# A nanobody interface on a Halobacterial output domain-containing protein

The surface covered by this nanobody belonged to a Halobacterial output domain-containing protein from Planctomycetia. It took in one side of a helix, parts of several strands and their adjoining loops, mixing aromatic and aliphatic side chains with polar and charged ones.

Target sequence, possibly one domain of the protein: MTEPYDTPDQDAAPEILEAHWELEQVFQLFDDLSQGANVQHVQVRTASGGRAQDQSVTLLEAKELLKNGDARAIQIRYTFEAQDWCDTLMVKSDEVHIIRTRV

Starting nanobody (VHH): EVQLVESGGRLVRTGGSLRLSCAASGDISSINVMGWFRQAPGKEREVVAEILVKSGSTWHADFVKGRFTISRDNAKNTVYLQMNSLKPEDTAVYYCAARRSLLNSPSYDHWGQGTQVTVSS

Predicted structure:
Amino acid sequence: MTEPYDTPDQDAAPEILEAHWELEQVFQLFDDLSQGANVQHVQVRTASGGRAQDQSVTLLEAKELLKNGDARAIQIRYTFEAQDWCDTLMVKSDEVHIIRTRV
Amino acid sequence: EVQLVESGGRLVRTGGSLRLSCAASGDISSINVMGWFRQAPGKEREVVAEILVKSGSTWHADFVKGRFTISRDNAKNTVYLQMNSLKPEDTAVYYCAARRSLLNSPSYDHWGQGTQVTVSS
């Protein structure tokens, strides 16, 4: 099976980021997104109500849910500098596991 | 203002090792990402590695994976690039760069002067 794709130019941003961030960095991410990105879709999974539900929300609503301790996961699809990204945030008590992929 | 000062570039033999340093000073509290870039003569600048300076998470380009390692010393506000198993194609000016934004961008806010690495046979 051949690998047919062209590798992105060497000036492209990393294709995958995986990290554990402090909540303060995640709040800064929300601010960065609101100031500099075209946010296309935000989806939140909450634990309230006893079953996991993925719910489409605004960026601000997701930030507030995170502040209140109500978000278990957040996915943000956005365009920044002509590239499409997806940030997936898996929320722990005082840190967040972030995975960023290029779409 | 943020200032970045690279050091450590020199001539080394193929297969050799070298460590580059980048000391950050000035108004650095807002810097979230630092990276190493390189530019060979006649080529476009390319990203080598990045580090989120507050969490320590790293990324390395495929062409250096297993050979180069980015690291940090937050007490000294210094980022390093350990370069092992050097090849002639690693010859380039290496630049340290920093950005405030947590969004992934090839555009960095601050750049060092560059340090020349030359790998000979």

All structures and outcomes were computed, so statements about binding describe the quality of a predicted interface and were never checked by experiment. Residues are numbered sequentially along each chain, not by an antibody scheme.

In the starting model, the binder's CDR3 lay against the target's helix and nearby aromatic residues, while its CDR2 met target Pro14 and Trp21. Each candidate carried one or more swaps in the binder and was compared with the baseline, the best design up to that point.

## CDR1 and the target helix

The candidate p.Asn32Ser scored about level with the baseline. Binder Asn32 had only grazed Gln28 on the target helix, whereas the shorter serine formed a hydrogen bond with it. That bond brought no clear predicted gain, perhaps because it merely replaced bonds to water. Asn32 was retained.

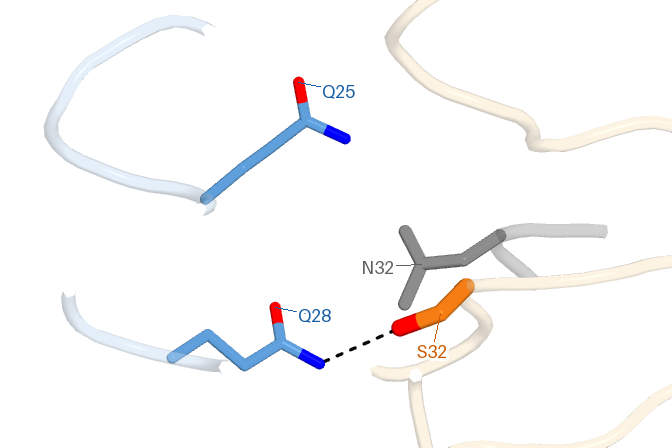
The swap p.Asn32Ser, with the old side chain in gray, the new one in orange, and target Gln25 and Gln28 in blue. Dashes in these pictures mark polar contacts in a single prediction; the description keeps to bonds found in a majority of the models.

## CDR3 between the helix and target Phe80

With p.Leu103His + p.Pro106His, the design scored far below the baseline. Binder Leu103 had nestled against target Asp32 and Leu33 on the helix and Tyr78 and Phe80 on a strand, while binder Pro106 only brushed target Asp11 and Glu81. The variant could not be placed reliably on the target. A polar histidine ring plausibly suited the leucine's largely hydrophobic surroundings poorly, but the effects of the two swaps could not be separated.

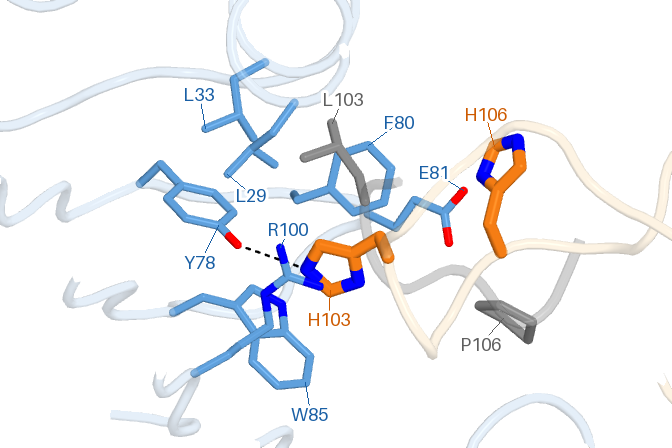
The swaps p.Leu103His + p.Pro106His, shown with target residues including Leu33, Tyr78, Phe80 and Glu81.

The single swap p.Leu103Phe was expected to hurt badly. Leucine's packing against target Asp32, Leu33, Tyr78 and Phe80 gave way to a model with no dependable binding arrangement. Phenylalanine is also hydrophobic, so the likelier problem was shape: its broad, rigid ring may not have fitted the space between helix and strand.

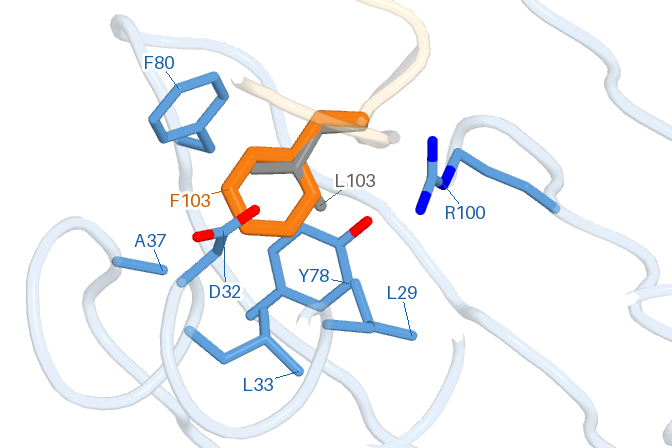
The swap p.Leu103Phe among target Leu29, Asp32, Leu33, Tyr78 and Phe80.

Further along CDR3, p.Ser105Met scored below the baseline. Binder Ser105 had rested on target Phe80 and hydrogen-bonded to Glu81. Methionine is longer and has no hydroxyl to offer a carboxylate, which may explain the decline, although the modelled complex was too uncertain to assign it contacts.

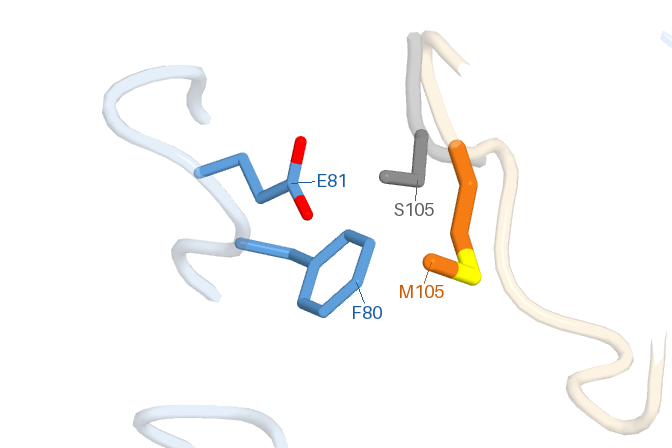
The swap p.Ser105Met beside target Phe80 and Glu81.

At the same position, p.Ser105Asn was expected to hurt. Asparagine stayed against target Phe80 but lost serine's hydrogen bond to Glu81. An amide can donate such a bond in principle, so its reach or orientation was probably unsuitable. The starting design remained the baseline.

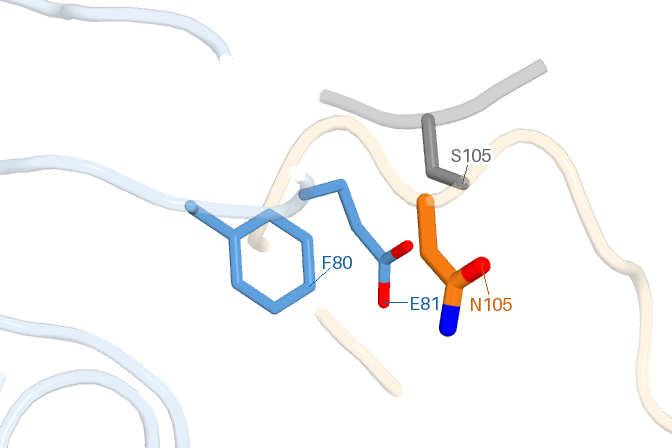
The swap p.Ser105Asn beside target Phe80 and Glu81.

## CDR2 along the strand bearing target Trp21

The candidate p.Leu52Trp + p.Ser57Asp scored above the baseline. Binder Leu52 had leaned on target Trp21, and the larger tryptophan kept that contact while reaching Leu17. Binder Ser57 had skimmed target Glu18, Ala19 and His20, whereas aspartate settled against Ala19. Elsewhere, target Pro14 lost its contact with binder Glu50 and its backbone hydrogen bond with binder Asn104.

Fuller coverage of the strand presumably outweighed those losses, though this comparison could not divide the credit between the swaps. Both were carried into the new baseline.

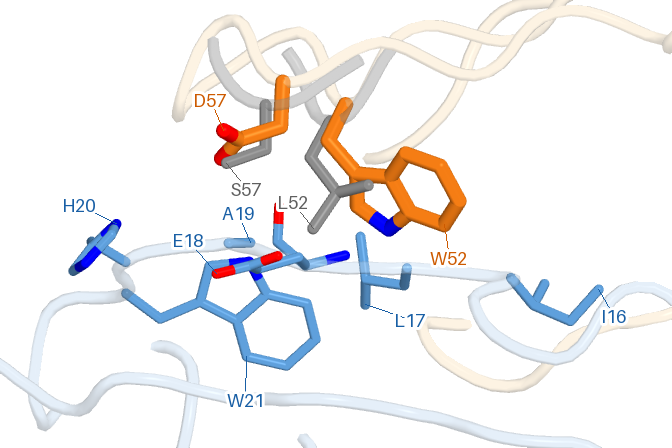
The swaps p.Leu52Trp + p.Ser57Asp along the target segment from Ile16 to Trp21.

## CDR3 near target Arg100, Trp85 and Glu81

Introducing p.Leu102Asp gave a candidate that scored far below the baseline. Binder Leu102 had sat against target Trp21, Gln25, Gln28 and Leu29, with its backbone hydrogen-bonded to target Asp32 and Arg100. No trustworthy placement emerged for the variant. Aspartate could in principle make the same backbone bonds, so the likely costs were lost hydrophobic packing and the burial of a negative charge near the target's acidic Asp32.

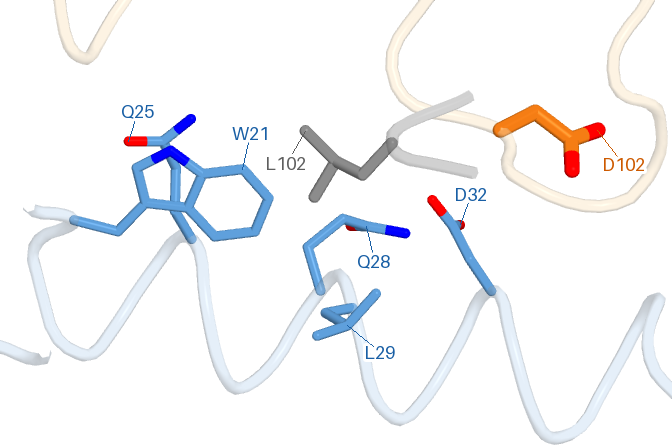
The p.Leu102Asp variant laid onto the earlier design's pose, with target Trp21, Gln25, Gln28, Leu29 and Asp32.

The swap p.Ser105Thr was expected to help. Like serine, threonine lay against target Phe80 and hydrogen-bonded to Glu81, so the contacts alone did not explain the gain. Its added methyl group may have filled the space more snugly or held the hydroxyl in a useful orientation. Thr105 joined Trp52 and Asp57 in the baseline.

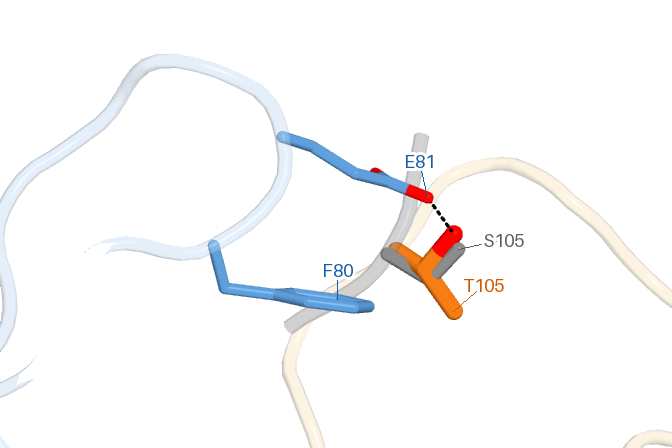
The swap p.Ser105Thr with target Phe80 and Glu81.

At the neighbouring position, p.Asn104Ile scored far below the baseline. Binder Asn104 had contacted target Trp85 and formed a hydrogen bond with Arg100. Isoleucine touched more of the target, lying against Ala13, Pro14, Trp85 and Arg100, but could not make that bond. The wider contact evidently did not compensate, perhaps because a branched, nonpolar side chain suited neither the nearby charge nor the shape of the loop.

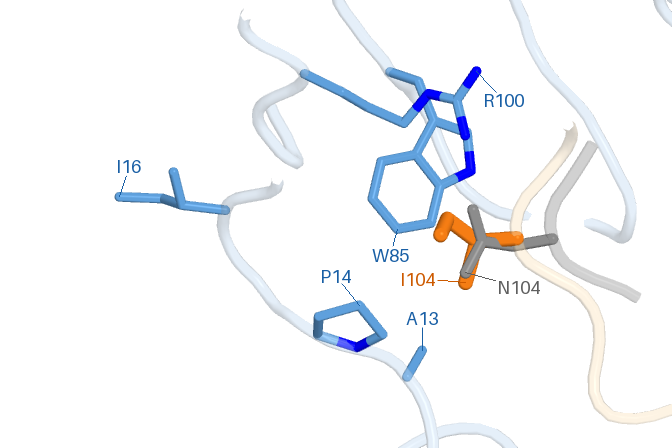
The swap p.Asn104Ile among target Ala13, Pro14, Trp85 and Arg100.

The candidate carrying p.Thr105Arg scored below the baseline. An arginine might have paired with target Glu81, yet it made only glancing contact with Glu81 and Phe80, giving up threonine's packing and hydrogen bond. A new bond from binder Asp57 to the backbone of target His20 did not make up the difference. As with methionine and asparagine, the result suggested that this position favored a short side chain with a hydroxyl.

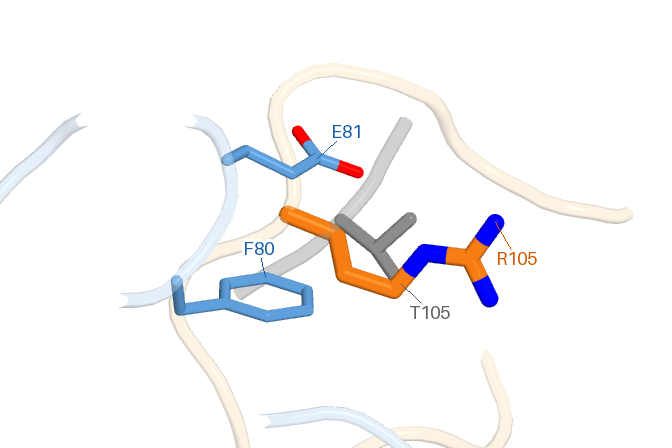
The swap p.Thr105Arg with target Phe80 and Glu81.

## CDR1 and CDR2 around target Glu22 and Gln25

In CDR1, p.Asn32Lys was expected to hurt. In this baseline, binder Asn32 hydrogen-bonded to target Gln28, whereas lysine scarcely met Gln25 or Gln28. Nearby contacts shifted too: binder Lys54 left target Gln25 and formed a salt bridge with Glu22, and binder Leu102 gained contact with Gln25. Since serine had been tolerated here, lysine may simply have been too long to bond comfortably with the helix.

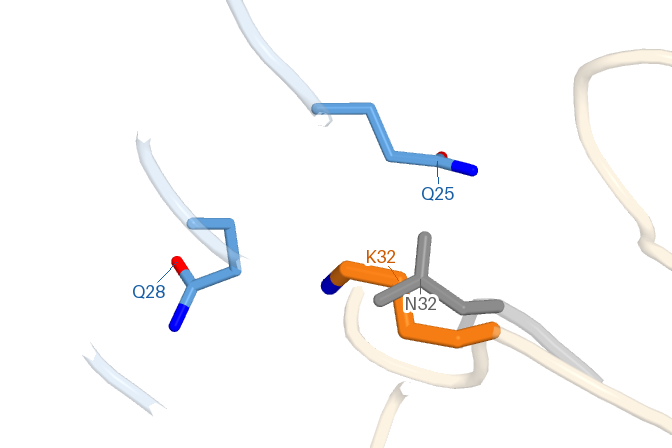
The swap p.Asn32Lys near target Gln25 and Gln28.

In CDR2, p.Ser55Arg scored above the baseline. Binder Ser55 had hardly reached target Ala19, His20 and Trp21. Arginine lay along His20 and Trp21, formed salt bridges with Glu22 and Glu95, and hydrogen-bonded to the backbone of Asp94. It appeared well matched to this patch, with a long stem to cross the target's rings and a positive tip to meet its acidic loops.

Binder Asp57 also gained hydrogen bonds to the backbone and side chain of target His20, and binder Asn32 bonded to target Gln25. Binder Asn104, however, lost its bond to target Arg100. Arg55 was carried forward.

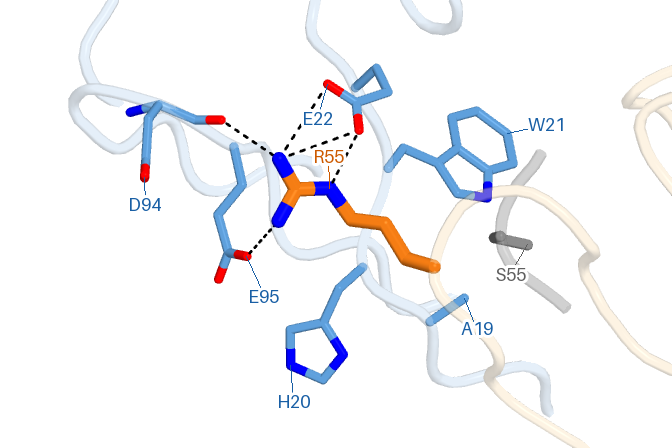
The swap p.Ser55Arg with target His20, Trp21, Glu22, Asp94 and Glu95.

The swap p.Trp52Leu, which restored the starting residue, was expected to hurt. Tryptophan had spanned target Leu17 and Trp21, while leucine now rested on Ile16 instead. Binder Asn104 picked up contact with target Glu15 and regained its bond to Arg100, without offsetting the change. This candidate isolated position 52 and supported a contribution from the large indole ring, at least in this background. Trp52 stayed.

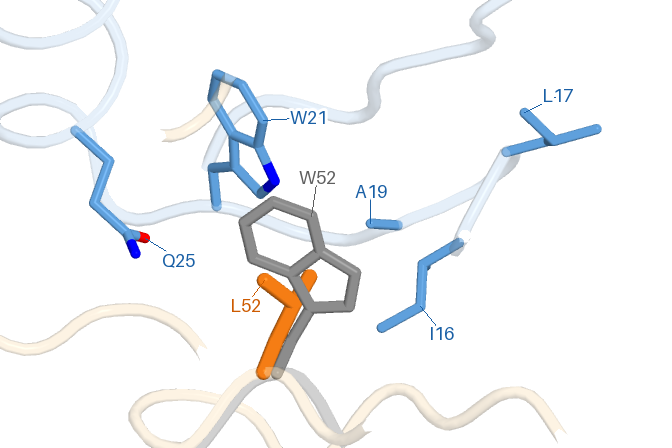
The swap p.Trp52Leu near target Ile16, Leu17 and Trp21.

## CDR3 against target Tyr78, Phe80 and Trp85

The pair p.Leu103Phe + p.Ser107Trp scored far below the baseline. Binder Leu103 had still been seated against target Asp32, Leu33, Tyr78 and Phe80, and binder Ser107 had only a faint contact with target Glu81. The variant's position on the target was uncertain. Phenylalanine alone had caused a similar drop earlier and could have accounted for this one, leaving the effect of Trp107 unknown.

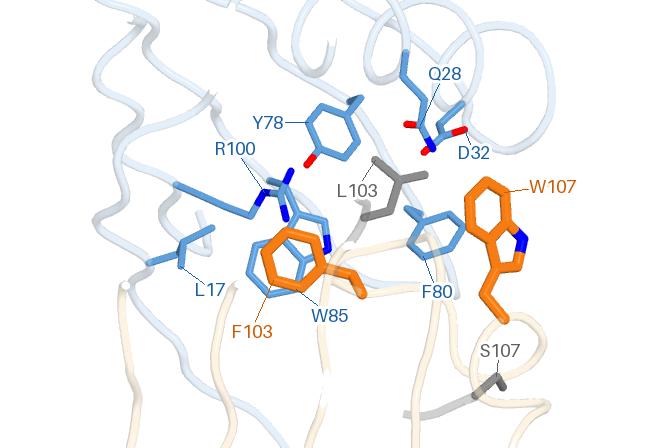
The p.Leu103Phe + p.Ser107Trp variant laid onto the earlier design's pose, with target residues including Asp32, Tyr78, Phe80 and Trp85.

With p.Asn104Leu, the candidate scored below the baseline. Both side chains lay against target Trp85, so the contacts did not explain the difference. Binder Asn104 had no hydrogen bond to target Arg100 in this baseline, which meant that losing it could not account for both the isoleucine and leucine results. A broader preference for asparagine's polarity, or for the loop shapes it allows, would fit both.

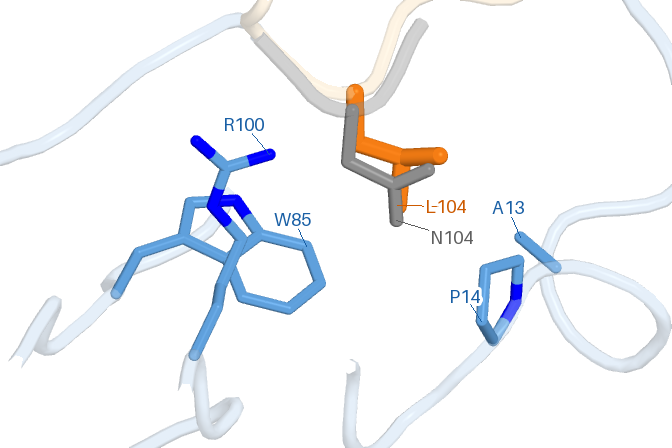
The swap p.Asn104Leu among target Ala13, Pro14, Trp85 and Arg100.

An exchange of isomers, p.Leu103Ile, was expected to hurt. Isoleucine kept leucine's contacts with target Asp32, Leu33 and Phe80 but lost Tyr78. Elsewhere, binder Glu50 met target Pro14, binder Pro106 met target Ala12, and binder Asn104 bonded to target Arg100, yet these additions did not compensate. Moving the branch closer to the backbone probably left the site less well filled, and Leu103 was retained.

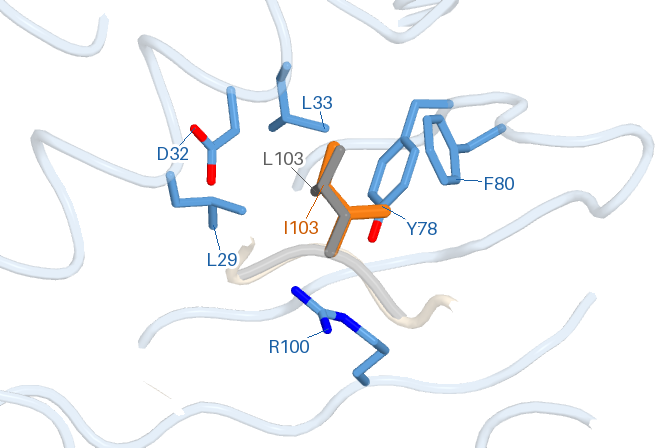
The swap p.Leu103Ile among target Asp32, Leu33, Tyr78 and Phe80.

## The whole interface

The best design was p.Leu52Trp + p.Ser55Arg + p.Ser57Asp + p.Ser105Thr. It scored far above the starting nanobody, and its interface was predicted with confidence.

Final sequence: EVQLVESGGRLVRTGGSLRLSCAASGDISSINVMGWFRQAPGKEREVVAEIWVKRGDTWHADFVKGRFTISRDNAKNTVYLQMNSLKPEDTAVYYCAARRSLLNTPSYDHWGQGTQVTVSS

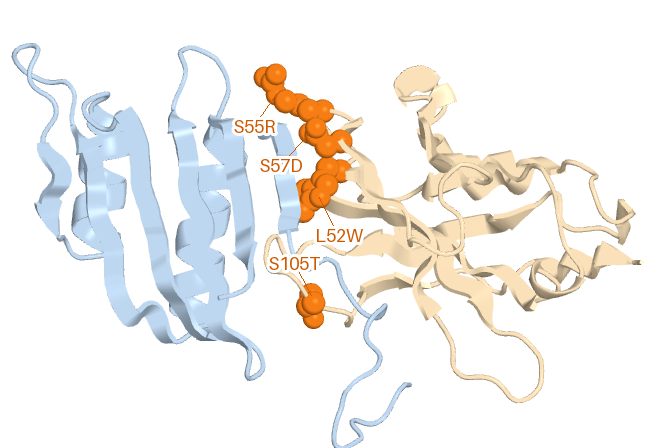
The final complex, with the target in pale blue, the binder in pale orange, and the side chains that differ from the start as orange spheres.

In CDR3, the predictions favored leucine at binder positions 102 and 103, the first against target Trp21 and the helix, the second between the helix and target Tyr78 and Phe80. Next to them, they preferred compact polar residues: asparagine at 104 against target Trp85, and a small hydroxyl-bearing side chain at 105, threonine over serine, to meet target Phe80 and Glu81.

In CDR2, they favored a large aromatic at 52 across target Leu17 and Trp21, and a long, positive side chain at 55 reaching target Glu22 and Glu95. Binder Asp57 bonded to target His20, though its contribution was never isolated, and the contacts of binder Lys54 and Trp59 went untested. In CDR1, asparagine and serine did about equally well at 32.

The swaps to avoid, according to these models, were a negative charge at binder position 102, a ring or altered branching at 103, aliphatic replacements at 104, longer side chains at 105, lysine at 32 and a return to leucine at 52. Overall, the predictions favored added reach in CDR2 and close preservation of side-chain shape and polarity in CDR3.